# Reshaping a nanobody against dUTP diphosphatase

The surface this nanobody covers on dUTP diphosphatase is made of strands and loops, with nonpolar side chains lying among charged ones and exposed backbone. The structures and binding effects described here, though plausible, are only computed predictions.

Target: MTQQAIRGFEVITKYQNEAINLPKRATHHAAGYDIEAAETVVLPSYWRLLITYFLKDMKQWIFQHPMESKSKEAIKVETLMKPTLIPTGLKAYMQEDEYLQIINRSSNPLKRFLSIPNSVGIIDQDYYNNEANEGHIYVQMINFGLNDQTIQKGERIAQGIFTKFLKTDQDTGGEKQRTGGFGSSNSELSGG

Starting nanobody: QVQLVESGGGLVQAGGSLRLSCAASGSITNNGEKGWYRQAPGKERELVAAISSGGVADYADSVKGRFTISRDNAKNTVYLQMNSLKPEDTAVYYCNFDDVYFDSGRQIADRYWGKGTPVTVSS

A model of the two together, with the target as the first chain:
Amino acid sequence: MTQQAIRGFEVITKYQNEAINLPKRATHHAAGYDIEAAETVVLPSYWRLLITYFLKDMKQWIFQHPMESKSKEAIKVETLMKPTLIPTGLKAYMQEDEYLQIINRSSNPLKRFLSIPNSVGIIDQDYYNNEANEGHIYVQMINFGLNDQTIQKGERIAQGIFTKFLKTDQDTGGEKQRTGGFGSSNSELSGG
Amino acid sequence: QVQLVESGGGLVQAGGSLRLSCAASGSITNNGEKGWYRQAPGKERELVAAISSGGVADYADSVKGRFTISRDNAKNTVYLQMNSLKPEDTAVYYCNFDDVYFDSGRQIADRYWGKGTPVTVSS
């Protein structure tokens, strides 16, 4: 059988000795490949963090002048409530007209109150083997439950679906080549 | 832009210890990998230690058991505790931070480097 590699998953160099499972489809007709966590990760509760911060703010308001510290505490709350990134130990290669769509497992929002921000994640074709992190795929997650939750190494956290995309007739925005992990799409194009 | 500042380097006798620190200015996610590299004169830059967002550390064989990497996300800082130093550890030590963020759901990775801090281990 000719081994023409057109799409698939690989373990990144950092995790080569960590017994990372390559994603599998759960059933014969499943569209998604089950993606596992590469490390055990604690997902802090969104509500616990917010309530804890709010109680500190009220104590400070009652016992100290509240206006002097509000801006600093607002910034800290936003930082503390950011999504948690779960490493997968994986990278993915695909054809130039494809992307990898990262979506939640059906049981996560229903039973565990876990949500992927922006509903879906997108892994562009040129993310693979990027100079910053070798194309290491992360899954971002917010825990809307009342208690902190722990994702265990090897636990299925999301699914990935390889998807084709189409371009417009006058597609002038895609001429720039990604040169690193940093938003090279923000770089000014030179002449031409 | 994120800037990384190393500190804690200097001159130390063989068998001694140093603790390197690297702090980031600017906005980072703290969800990427952080690490230390070193470059001796006339040699290529090599990985010394790296620590994942989940706290999993990886070390070069030459420093295992002697060096310990740790991170403090609240301070945007990574540390390298270097014990039992040898003259072979003499180099300029560079920290790096990987940053992984999302733009309209698209995953983007970036990598930042410090300017380096020299470490000299005398025999």

Numbering runs sequentially along each chain, without an antibody scheme. Every change is made to the binder, and each round is compared with the running best, initially the starting nanobody.

## 1. R106K

R106, in the binder's CDR3 loop, rests against target I122. Is predicted binding better after R106K, or not?

Not better; it is about the same, and the change is dropped. Lysine keeps the I122 contact and forms a salt bridge with target D124, while binder S104 loses its backbone hydrogen bond to target N118. Gain and loss may cancel.

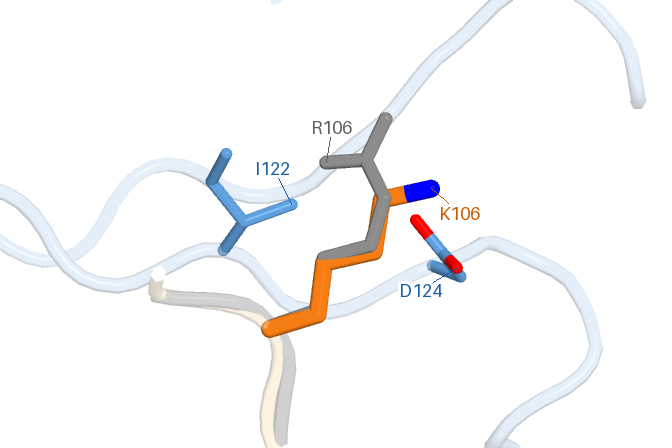
R106K beside target I122 and D124, with the old side chain gray, the new one orange and target residues blue. Each close-up shows one of several predicted models, with close polar atoms joined by dashes; the description keeps to bonds found in a majority of the models.

## 2. S104G

S104 in CDR3 hydrogen-bonds to target N118 through its backbone. Would S104G hurt the binder's modelled grip?

No, it would improve it, and the change is kept. The bond survives, binder D98 reaches target A132, and binder R106 shifts from target I122 to D124. Glycine's backbone freedom may let the loop settle more comfortably.

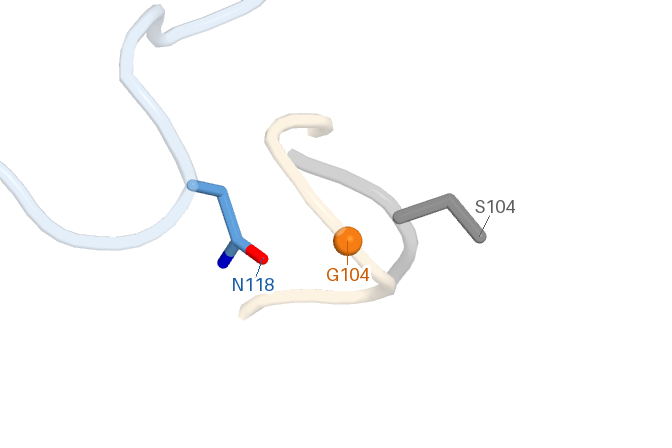
S104G beside target N118.

## 3. F102P and R106W

In CDR3, F102 lies against target L85 and Q140, and R106 forms a salt bridge with target D124. Do F102P and R106W together raise predicted affinity?

No, they reduce it sharply and are dropped. No reliable binding arrangement emerges. Proline removes an aromatic ring and constrains the backbone, while tryptophan replaces a charge with bulk; either could be responsible.

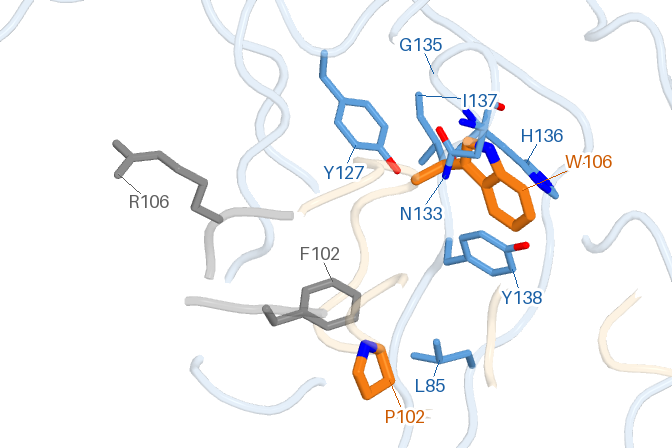
F102P and R106W laid onto the earlier design's pose, with target residues including L85, Y127 and Y138.

## 4. D110Y

D110 in CDR3 only grazes target A132. How does D110Y affect recognition of the target?

Predicted recognition improves greatly, and the change joins the running best. Tyrosine meets target F182, and the binder repositions. In CDR2, S52 hydrogen-bonds to target E39, V56 leans on the same residue, and S53 bonds to the backbone of target L85. Some contacts go, including binder Q107's hydrogen bond to target Y127. The benefit may come as much from this reseating as from the aromatic contact.

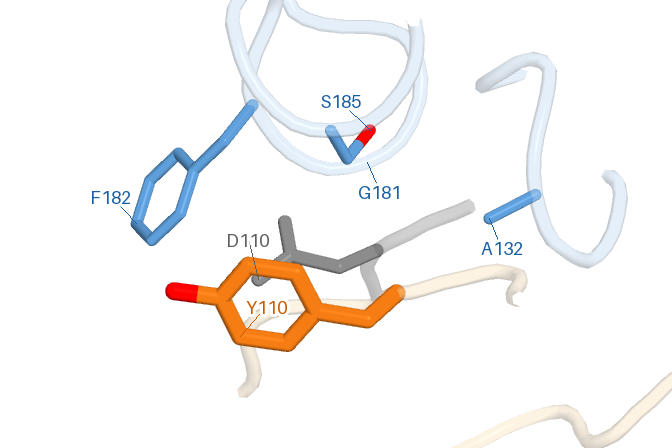
D110Y with target A132, G181, F182 and S185.

## 5. E33D and Q107Y

E33 in CDR1 packs and pairs its charge with target K14. Q107 in CDR3 nestles against target I123, Y127 and Y138, and hydrogen-bonds to the backbone of I122 and Y138. Do E33D and Q107Y weaken the interaction?

Yes, the prediction is far weaker, and both are dropped. The shorter aspartate keeps the salt bridge but loses the packing. Tyrosine keeps the backbone bonds and adds target I102, G121 and I137, yet binder S53 loses its bond to target L85. The ring may crowd the site, though the two changes cannot be separated.

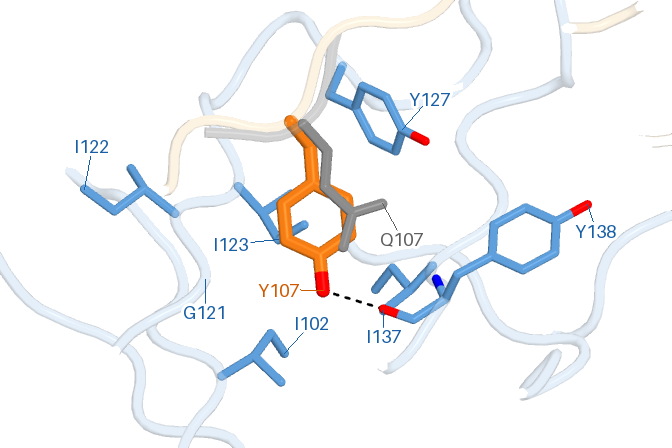
Q107Y among target I102, G121, I122, I123, Y127, I137 and Y138.

## 6. Q107V and A109M

Near Q107 and its backbone bonds, the binder's small A109 fits against target Y127 and N133. Is predicted binding better after Q107V and A109M?

It is much worse, with no dependable placement of the binder, so neither stays. Valine cannot make glutamine's side-chain hydrogen bond, and methionine may need more room than is available.

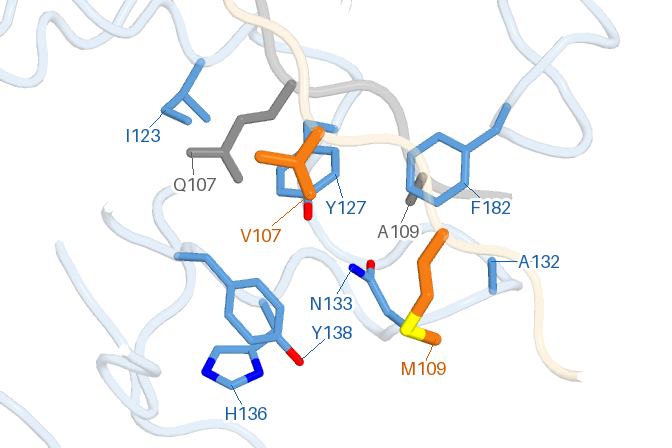
Q107V and A109M with target residues including I123, Y127, N133 and Y138.

## 7. Q107H

Q107 bonds to the backbone of target I122 and Y138 and packs among the nearby side chains. Would Q107H alone hurt the modelled grip?

Yes, severely, and it is dropped. Histidine preserves those bonds but trades packing on target Y138 for I137, and binder S53 again loses its bond to target L85. Hydrogen bonding alone seems insufficient: a rigid ring may fit less well than slender, flexible glutamine.

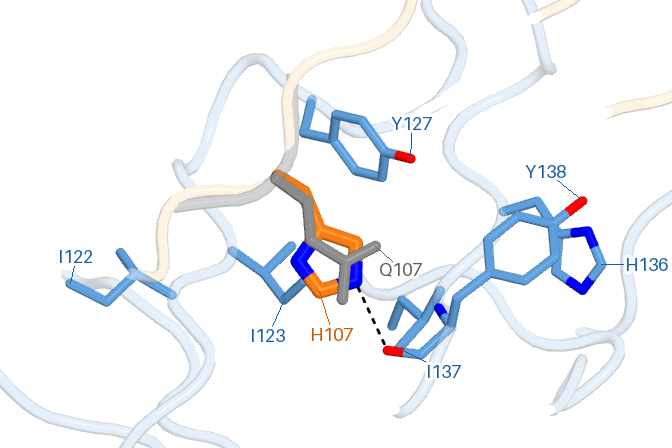
Q107H among target I122, I123, Y127, H136, I137 and Y138.

## 8. R106E and R111E

R106 touches target I122 and pairs with D124. R111, also in CDR3, rests on target A132 and bonds to its backbone. Are R106E and R111E a predicted gain in affinity?

No, they are a large loss and are dropped. Binder E106 finds a salt bridge with target R178 but sits near the like-charged D124. Binder E111 exchanges the A132 bond for backbone bonds to target S184 and S185. The binder shifts, and its S53 bond breaks. Repulsion plausibly contributes, though neither reversal is tested alone.

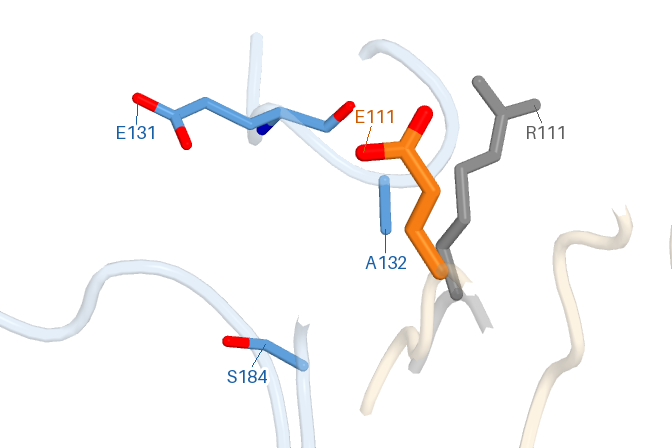
R111E with target E131, A132 and S184.

## 9. V56N and R111K

V56 in CDR2 leans on target E39, while R111 packs and hydrogen-bonds at target A132. What do V56N and R111K do to recognition?

Predicted recognition improves, and both are carried forward. Asparagine keeps the packing and adds a hydrogen bond to E39, while lysine reproduces arginine's contacts. An amide suits a carboxylate better than valine does, but the credit belongs to the pair.

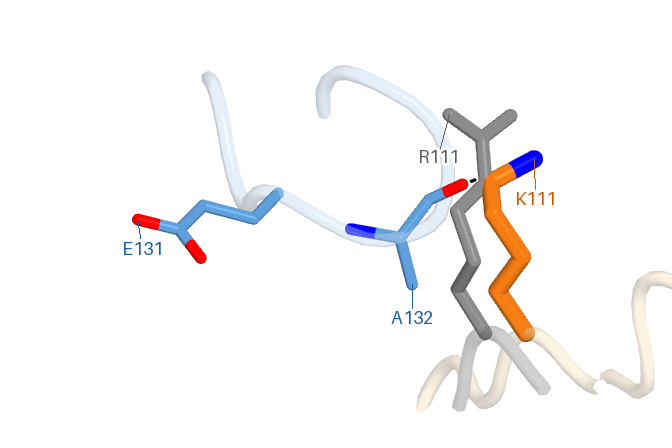
R111K beside target E131 and A132.

## 10. Q107V

Q107 still lies against target I123, Y127 and Y138, with its backbone partners intact. Does Q107V by itself weaken the interaction?

Yes, the predicted loss is large, and the change is dropped. No trustworthy pose is found, so valine needs no help from A109M to disrupt the model. It is probably too short and branched for this site, besides being nonpolar.

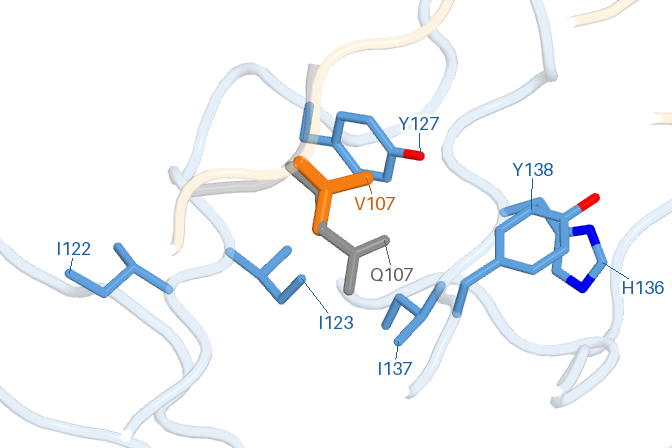
Q107V among target I122, I123, Y127, H136, I137 and Y138.

## 11. G32W

G32 in CDR1 just brushes target L85. Is predicted binding better after G32W, or not?

It is far worse, and glycine stays. Tryptophan reaches target L85 and Y138, and binder T29 gains a backbone bond to target K82. However, binder S53 loses both its packing and its hydrogen bond at L85, suggesting that the large ring displaces a better contact.

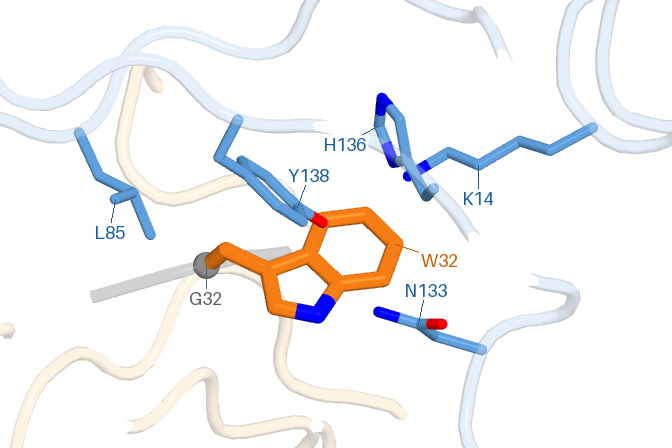
G32W with target K14, L85, N133, H136 and Y138.

## 12. N56R and Q107I

N56 hydrogen-bonds to target E39, and Q107 to the backbone of target I122 and Y138. Would N56R with Q107I hurt the modelled grip?

Yes, badly, and both are dropped. Arginine forms salt bridges with target E18 and E39, but isoleucine cannot keep the Y138 bond. The binder moves, losing its I28 bond to target K82 and its N30 and S53 contacts with target L85. Earlier rounds make Q107I the likelier cause, without settling arginine's effect.

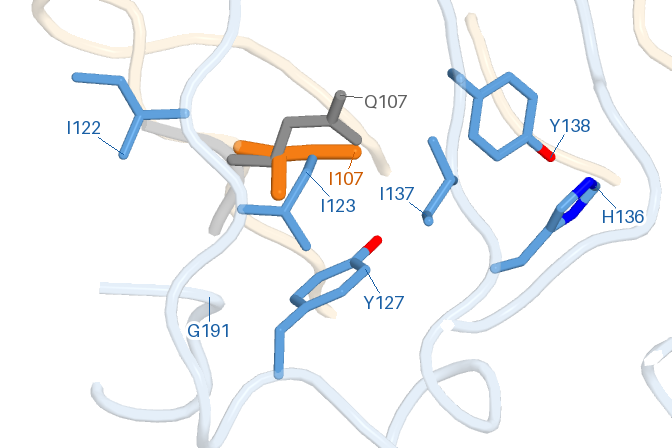
Q107I with target residues including I122, I123, Y127, I137 and Y138.

## 13. D58Y and V100I

D58 in CDR2 hardly reaches target K14, while V100 in CDR3 sits against target L85 and Y138. Do D58Y and V100I raise predicted affinity?

No, it is essentially unchanged, and the running best stands. Tyrosine finds no lasting partner, and isoleucine makes the same contacts as valine, so its extra carbon seems to add little.

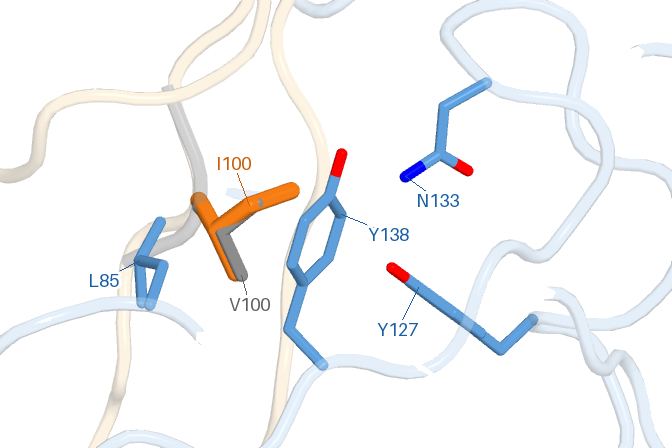
V100I with target L85, Y127, N133 and Y138.

## 14. D98G and F102Y

In CDR3, D98 skims target A132 and N133, and F102 rests on target L85 and Q140. How do D98G and F102Y affect recognition?

Predicted recognition suffers, and neither is kept. Glycine makes no stable contact. Tyrosine leaves L85 for target G121 and bonds to the backbone of target Y138. The binder shifts, gaining a salt bridge from D58 to target K14 but losing its I28, N30 and S53 contacts. The hydroxyl may draw the ring away from L85, or glycine may loosen the loop.

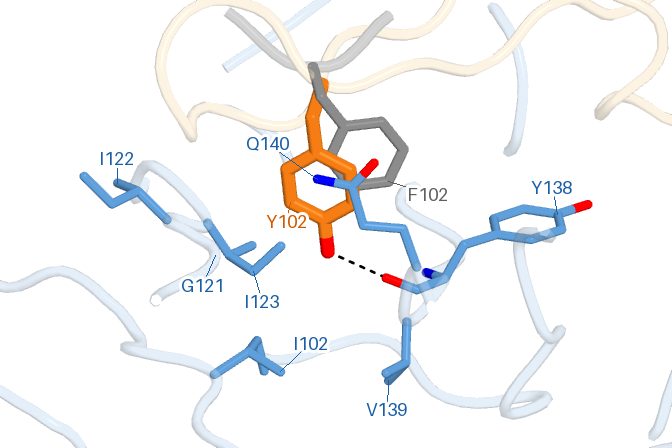
F102Y with target residues including G121, I122, Y138 and Q140.

## 15. S53L

S53 in CDR2 touches target L85 and hydrogen-bonds to its backbone. Does S53L weaken the interaction?

Yes, it is computed to be far weaker, and serine stays. Leucine still packs against L85 but has no hydroxyl to make the bond. This position seems to need a small polar group more than added nonpolar surface.

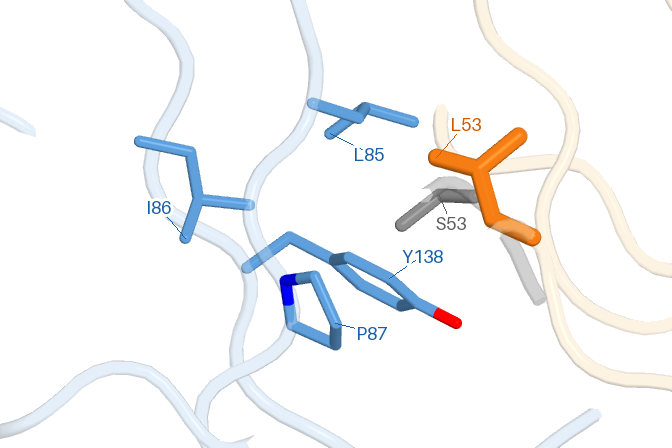
S53L with target L85, I86, P87 and Y138.

## What this target wants from a binder

The best design carries S104G, D110Y, V56N and R111K. It is predicted to bind far better than the start, with a confidently modelled interface.

Final nanobody: QVQLVESGGGLVQAGGSLRLSCAASGSITNNGEKGWYRQAPGKERELVAAISSGGNADYADSVKGRFTISRDNAKNTVYLQMNSLKPEDTAVYYCNFDDVYFDGGRQIAYKYWGKGTPVTVSS

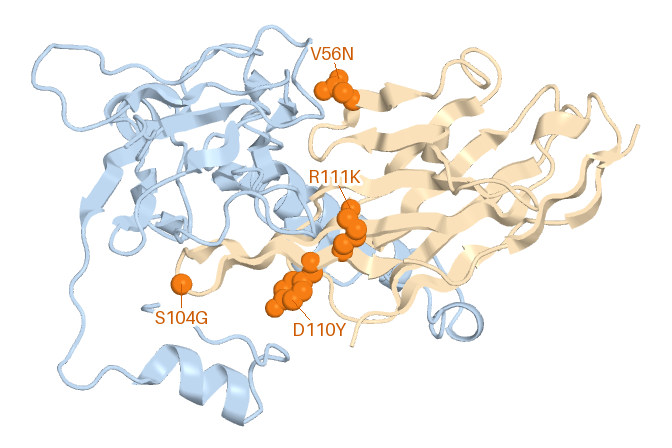
The final complex, with the target pale blue, the binder pale orange and side chains that differ from the start as orange spheres.

The predictions favor a CDR3 whose G105 and Q107 pair with the backbone of target I122. Binder position 107 wants glutamine, since every ring or branched replacement tried accompanies a large predicted loss. Glycine suits 104, and a positive side chain at 106 complements target D124. Tyrosine at 110 brings a large predicted gain, although its contact with target F182 is not among the final model's steady ones.

Around target L85, the models favor nonpolar packing from binder V100 and F102, a small residue at 32, and serine at 53, whose hydrogen bond disappears in many weaker variants. Polar partners complete the interface: binder S52 and N56 for target E39, E33 for target K14, and K111 for the backbone of target A132.

The predictions argue against bulk at binder positions 32 and 53, and against reversing the charges at 106 and 111 together. New contacts seldom appear to repay the loss of an established backbone bond.